How does a binder grip a helical surface where leucines, isoleucines and aromatic rings lie among charged side chains? It has to cover the oily patches without burying charges that lack partners. That is the problem posed by this zinc finger DksA/TraR C4-type domain-containing protein from Synergistales.

Target: MVDRVKELEALLQKEQKRIKNLLESLEAEGLEPQGPDHSDHPAEWASGLSQREYNEGEKVSLRHILAEIAHAMDKIQRHPEKVFKCEKCGKDIKDARVKAKPWARYCLTCRSRYEKSFLKRK

Starting nanobody: QVQLAESGGGLVQAGGSLRLSCAASGRLDDFFAMGWFRQAPGKERDFVAGINVPGGTTYYADSVKGRFTITRDNYKNTLYLQMDSLKPEDTAVYYCKGLRLGSGSSSLERVWGQGTLVTVSS

The two are predicted to dock like this:
Amino acid sequence: MVDRVKELEALLQKEQKRIKNLLESLEAEGLEPQGPDHSDHPAEWASGLSQREYNEGEKVSLRHILAEIAHAMDKIQRHPEKVFKCEKCGKDIKDARVKAKPWARYCLTCRSRYEKSFLKRK
Amino acid sequence: QVQLAESGGGLVQAGGSLRLSCAASGRLDDFFAMGWFRQAPGKERDFVAGINVPGGTTYYADSVKGRFTITRDNYKNTLYLQMDSLKPEDTAVYYCKGLRLGSGSSSLERVWGQGTLVTVSS
Repeated sequence: MVDRVKELEALLQKEQKRIKNLLESLEAEGLEPQGPDHSDHPAEWASGLSQREYNEGEKVSLRHILAEIAHAMDKIQRHPEKVFKCEKCGKDIKDARVKAKPWARYCLTCRSRYEKSFLKRK
Repeated sequence: QVQLAESGGGLVQAGGSLRLSCAASGRLDDFFAMGWFRQAPGKERDFVAGINVPGGTTYYADSVKGRFTITRDNYKNTLYLQMDSLKPEDTAVYYCKGLRLGSGSSSLERVWGQGTLVTVSS
């Protein structure tokens, strides 16, 4: 129990550092003008704006993962007995999933069902 | 090594519909961002639609809004692009793209499919 929790915390700290470094690199790149010669054609301009929104969304996704890591670390502190439990169904999250995605809140089944249902409505 | 493979392209009359599929050889939910891009002959590869974590926020190029729908099914391990009200200007090779955290020394991994041709005749 304690050794597994310490191992989980170490994995979370490693991933947190990696993602923070990646975000810093991507934000430094984003400070450069994306196109001082960016097209003034309406179609290319609109495509460039949608592409820029999508690229900013990639950084939003990484920031979301950092928030999930913070949640997992708080869970270790407050509820260490639940850190390997799916927050939806309460079943154990498989070791392979924890090692690949230490910030995972849900087992793969619950994650897939939730995303499938949510995305179908959109 | 994860691979992406597109299918569902073909010849269709203007006003028709097609659904493109992008199958992943690995786990689709390892990608924190996915999208569809297209390249018409003699043109640069253009953004079409994207879907990101969290919650599956979707993004569309203005030229396809209201006509195209991107969906992500982690259970079937497949990304879809539903294309309705197709126009001749939608003719292009369509590519699936995935973005995930890399392993080892690489911090970011961008995976592209091989492409599927969509031809829209007037």

Every structure and verdict here comes from computation, not experiment. Numbering is sequential along each chain, rather than by an antibody scheme. Mutations are always in the nanobody, whose binding loops are CDR1, CDR2 and CDR3. Each mutant is built on the running best and compared with it, beginning with the starting design.

What does leucine in place of Ser103, in CDR3, do?

Result: It is expected to hurt. The serine only grazes target Arg18, and the mutant cannot be placed confidently. So faint a contact hardly explains the loss.

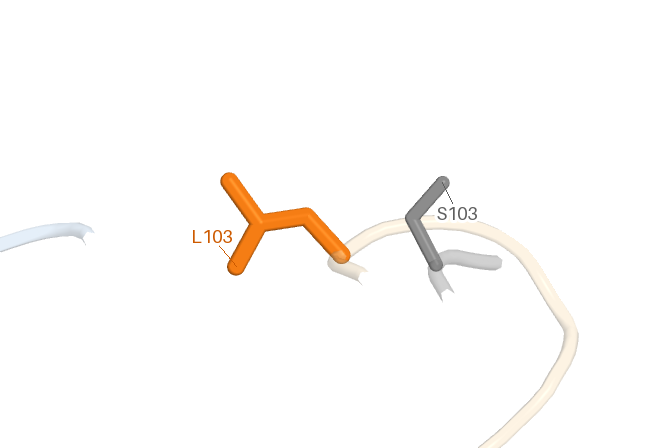
Leucine in place of Ser103, with no target residue near enough to draw; close-ups show old side chains gray, new ones orange and target residues blue. Dashes in these pictures mark polar contacts in a single prediction; the text counts only contacts that most of the models share.

What about phenylalanine in place of Leu101 and glycine in place of Arg110, both in CDR3?

Result: A predicted loss. Leu101 packs against target Ile19, while Arg110 brushes target Glu58. No reliable pose emerges, and either mutation could be responsible.

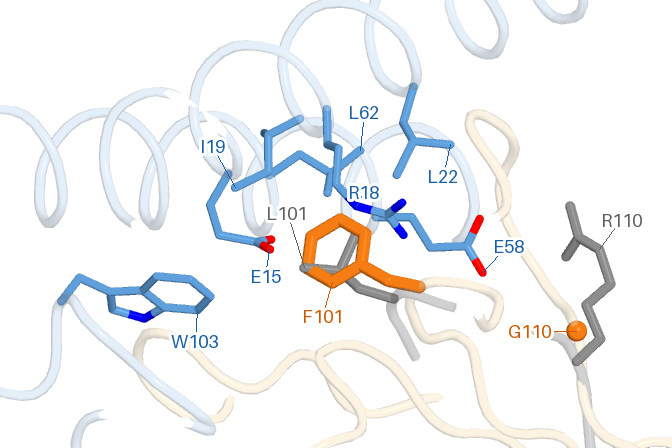
Mutations at 101 and 110, with target Ile19, Leu22 and Glu58.

How does glycine in place of Tyr59, in CDR2, fare?

Result: This is expected to hurt. The ring rests on target Glu53 and Tyr54, and without it the pose becomes uncertain. Lost packing or a looser backbone may be why.

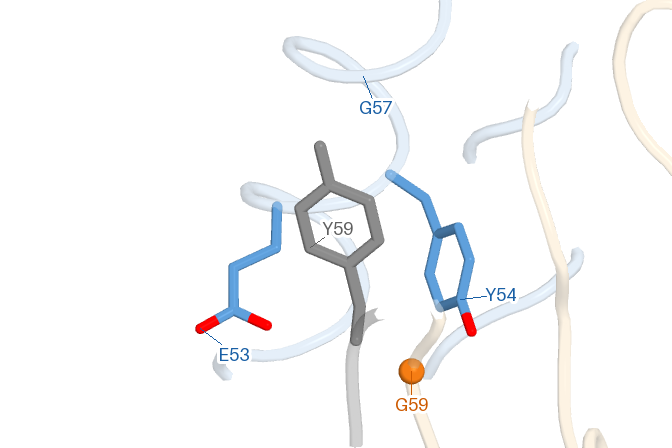
Glycine in place of Tyr59, with target Glu53, Tyr54 and Gly57.

And aspartate in place of Gly56, in the same loop?

Result: A predicted gain, and Asp56 enters the running best. Both residues just skim target Leu119, so the benefit seems indirect. Elsewhere, binder Val53 now packs on target Ser61, binder Asp62 hydrogen-bonds to target Ser50, and binder Arg110 meets target Asp40.

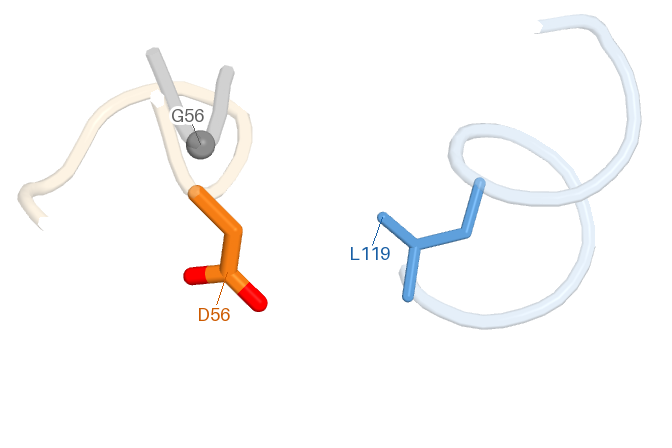
Aspartate in place of Gly56, with target Leu119.

What follows from valine in place of Leu101 and tyrosine in place of Ser103?

Result: A large predicted loss, with no dependable pose. Valine may be too short to reach target Ile19 as leucine does, but the bulky tyrosine, replacing a serine near target Arg18, is also suspect.

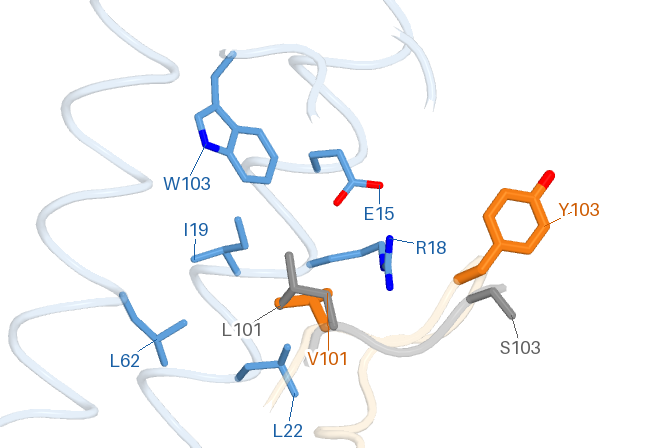
Mutations at 101 and 103, with target Arg18, Ile19 and Leu22.

What does isoleucine in place of Gly102, in CDR3, bring?

Result: It is expected to hurt, and the placement is unreliable. The glycine's backbone hydrogen-bonds to target Arg18, and a branched side chain may disfavor the loop shape that bond requires.

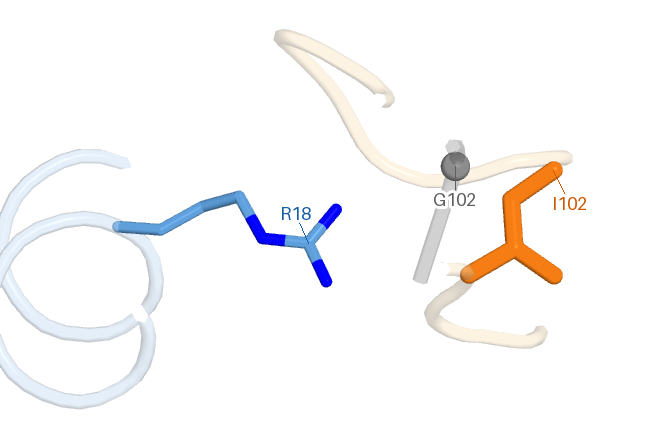
Isoleucine in place of Gly102, laid onto the earlier pose, with target Arg18.

How about glycine in place of Arg27, threonine in place of Gly50 and aspartate in place of Leu101, one per loop?

Result: The predicted loss is large. The original residues touch target Leu108, Tyr54 (faintly) and Ile19, respectively; the mutant has no trustworthy pose. Setting a charge against isoleucine is plausibly costly, though untested alone.

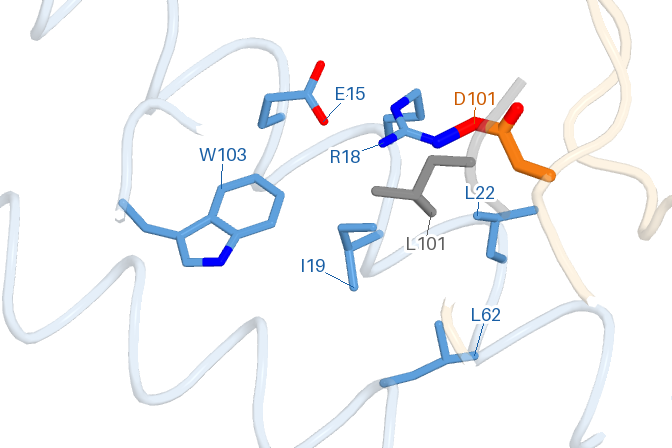
Aspartate in place of Leu101, with target Ile19, Leu22 and Trp103.

What happens with aspartate in place of Arg100, in CDR3?

Result: It is expected to help, and the running best adopts it. Neither residue steadily touches the target, so the cause is unclear. Binder Phe32 and Asn52 gain backbone-mediated hydrogen bonds to target Ser61 and Gly57, respectively, although the recent Val53 and Asp62 contacts disappear and Phe32 leaves target Ile65.

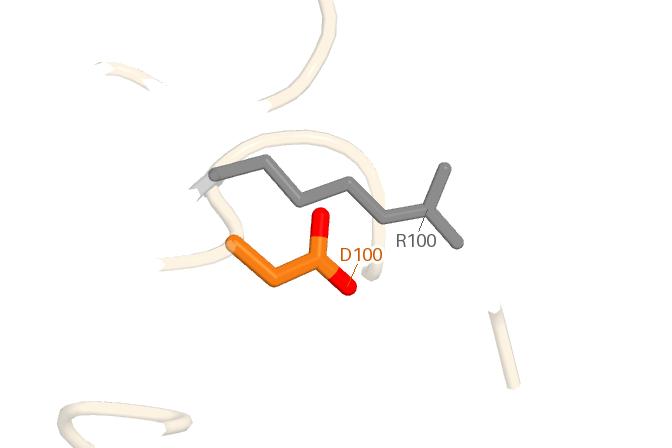
Aspartate in place of Arg100, with no target residue near enough to draw.

What of tyrosine in place of Phe32 (CDR1), threonine in place of Pro54 (CDR2) and alanine in place of Ser106 (CDR3)?

Result: Together they are expected to hurt badly, leaving the pose unresolved. Phe32 lies against target Leu26, Ser61 and Leu62, where a hydroxyl might lack a partner. Losing the proline that packs on target His64 could also matter.

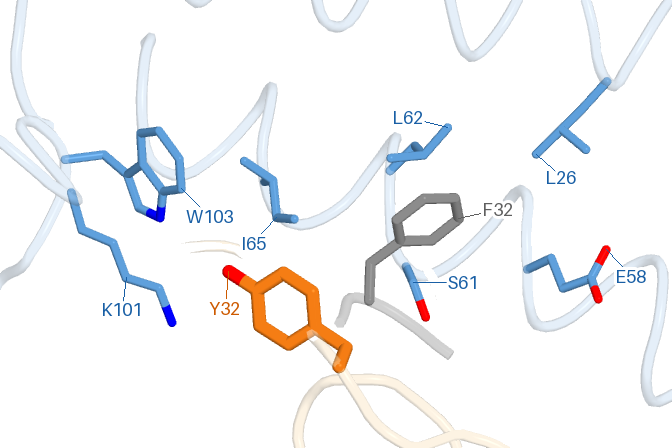
Tyrosine in place of Phe32, laid onto the earlier pose, with target Leu26, Ser61 and Leu62.

And glutamine in place of Asp29, in CDR1, with isoleucine in place of Leu101?

Result: A heavy predicted loss, without a convincing pose. Asp29 forms a salt bridge with target Lys101, which neutral glutamine cannot. Binder Leu101 fits against target Arg18, Ile19 and Trp103, where different branching may fit poorly.

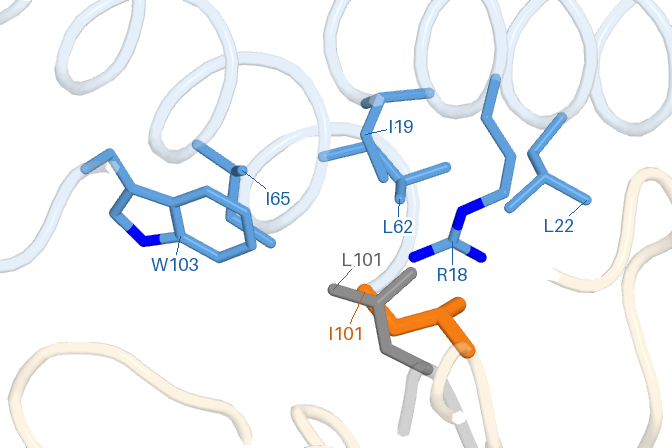
Isoleucine in place of Leu101, with target Arg18, Ile19 and Trp103.

What comes of isoleucine in place of Phe32, aspartate in place of Ser105 and methionine in place of Leu108?

Result: The trio is expected to hurt. Ile32 keeps target Ser61 and Leu62 but misses Leu26. Asp105 trades a backbone hydrogen bond to target Arg18 for a salt bridge with Lys14, and Met108 covers target Leu22 and Leu26 instead of Ser25 and Leu26. Added charge pairs evidently guarantee nothing.

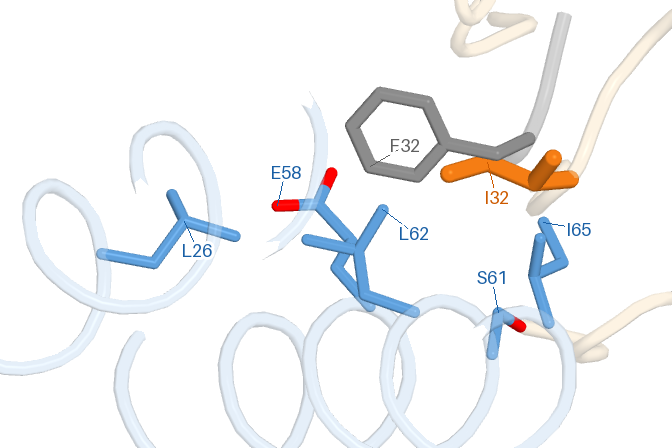
Isoleucine in place of Phe32, with target Leu26, Ser61 and Leu62.

What about methionine in place of Ala33 (CDR1) and serine in place of Leu99 (CDR3)?

Result: A predicted gain, so both join the running best. Each original residue simply packs on target Glu58. In a shifted pose, Met33 spans target Tyr54, Gly57 and Glu58, while Ser99 hydrogen-bonds to Tyr54 and Glu58. Binder Phe37 and Lys97 also meet that tyrosine, and Met33 replaces Met34 as a backbone partner for it. The pair seems to cover the ring while satisfying polar groups.

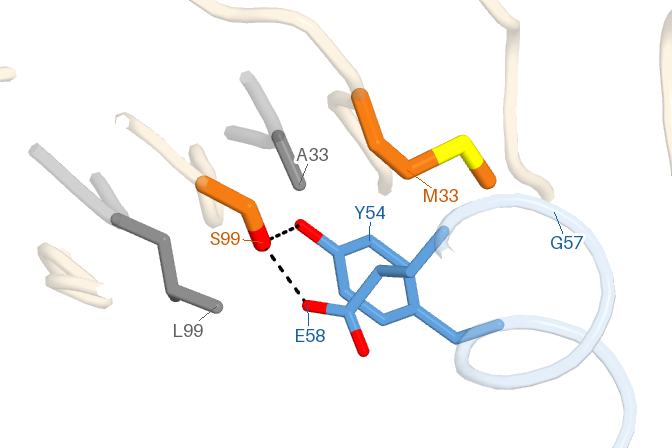
Mutations at 33 and 99, with target Tyr54, Gly57 and Glu58.

How do tryptophan in place of Val53, leucine in place of Ser103 and aspartate in place of Ser106 fare?

Result: They are expected to hurt considerably. Where valine grazes target Ser61, tryptophan leans on target Arg111; the other two go from no steady contact to marginal ones. Binder Phe32 loses its hydrogen bond to target Ser61, and binder Arg72 its salt bridge with target Glu115, perhaps displaced by the added bulk.

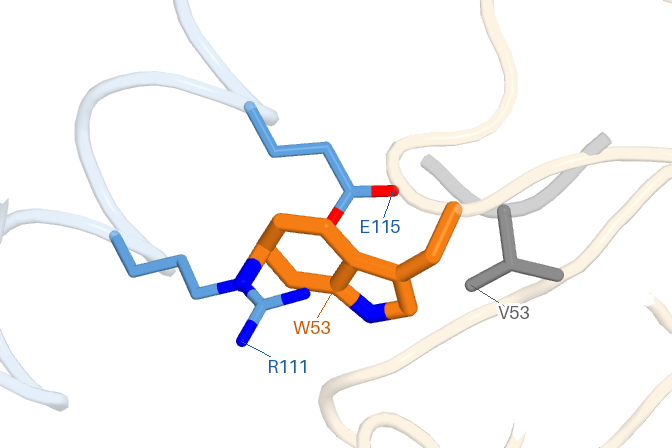
Tryptophan in place of Val53, with target Arg111 and Glu115.

What does aspartate in place of Ser106 do alone?

Result: The prediction is essentially unchanged, and the running best stands. The aspartate merely skirts target Arg18, Asn21 and Leu22. The preceding loss therefore probably comes from Trp53, Leu103 or both.

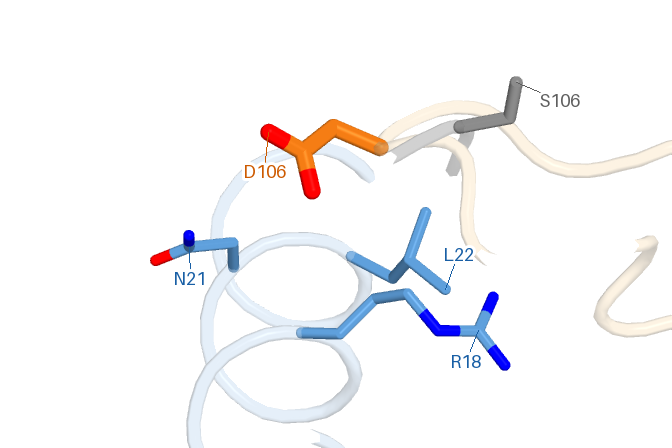
Aspartate in place of Ser106, with target Arg18, Asn21 and Leu22.

What about phenylalanine in place of Asp29, histidine in place of Asn52 and aspartate in place of Leu101?

Result: A large predicted loss, with placement uncertain. At stake are Asp29's backbone hydrogen bond to target Lys101, Asn52's hydrogen bond to target Ser61, and Leu101's packing on target Ile19 and Trp103. Their shares cannot be separated.

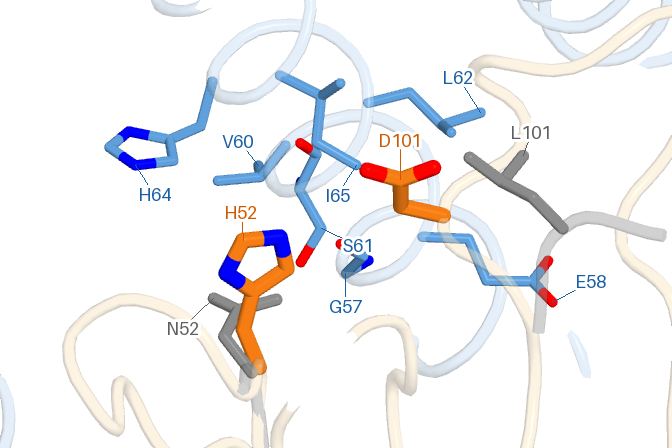
Mutations at 52 and 101, laid onto the earlier pose, with target Gly57, Ser61 and Leu62.

And tyrosine in place of Ser99, isoleucine in place of Leu101 and glutamine in place of Gly102?

Result: This mutant is expected to hurt greatly, and finds no secure pose. Tyrosine may crowd the spot where serine bonds to target Tyr54 and Glu58, while the other mutations may disturb the grip on target Ile19, Trp103 and Arg18.

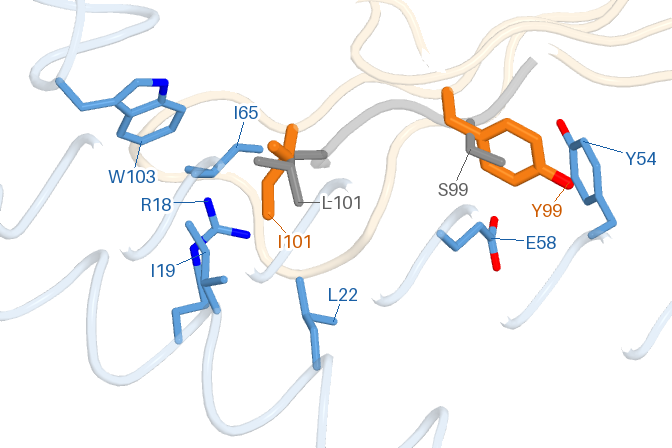
Mutations at 99 and 101, with target Ile19, Tyr54 and Glu58.

What do arginine in place of Gly55, histidine in place of Tyr59 and tyrosine in place of Leu108 bring?

Result: They are expected to help, and all are kept. Arg55 reaches target His64, which glycine does not, while His59 gives up tyrosine's contact with target Gly57. Tyr108 retains leucine's packing on target Leu22, adds Leu26 and hydrogen-bonds to Glu58. Binder Asp29 also gains a salt bridge with target Arg111. A ring with a polar tip seems apt here, but no mutation earns sole credit.

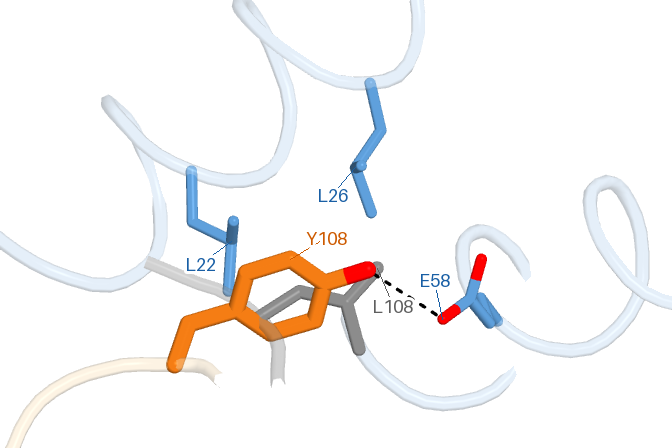
Tyrosine in place of Leu108, with target Leu22, Leu26 and Glu58.

This mutant is the overall best, a large predicted gain over the start with a confidently modelled interface. It carries Met33, Arg55, Asp56, His59, Ser99, Asp100 and Tyr108.

Final nanobody: QVQLAESGGGLVQAGGSLRLSCAASGRLDDFFMMGWFRQAPGKERDFVAGINVPRDTTHYADSVKGRFTITRDNYKNTLYLQMDSLKPEDTAVYYCKGSDLGSGSSSYERVWGQGTLVTVSS

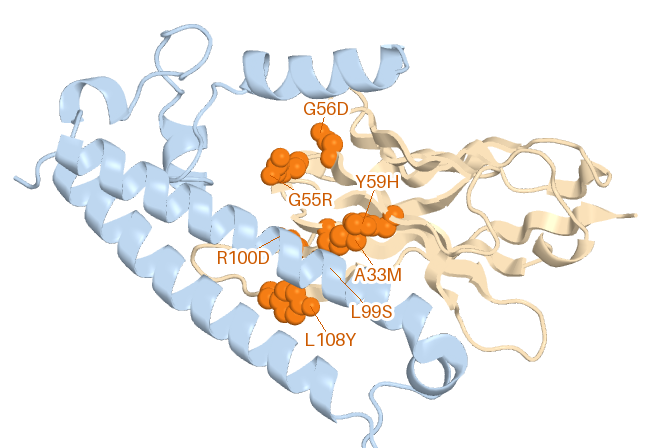
The final complex, target pale blue and binder pale orange, with side chains that differ from the start as orange spheres.

So what does this target want? Around its Tyr54 and Glu58, the predictions favor packing from binder Met33, Phe37 and Phe47, with a small hydrogen-bonding serine at 99. For the target's oily patches, they favor Phe32 against Leu62, Tyr108 across Leu22 and Leu26, and Leu101 against Ile19 and Trp103. Every mutant replacing binder Leu101 is a predicted loss, though each has other mutations too.

The favored model also pairs charges: binder Asp29 with target Arg97, Lys101 and Arg111, and binder Arg110 with target Glu29 and Glu58. Aspartates at binder positions 56 and 100 are expected to help indirectly. The predictions argue against replacing Gly102, whose backbone bonds to target Arg18, against bulk at 103, and against stripping position 59 to glycine.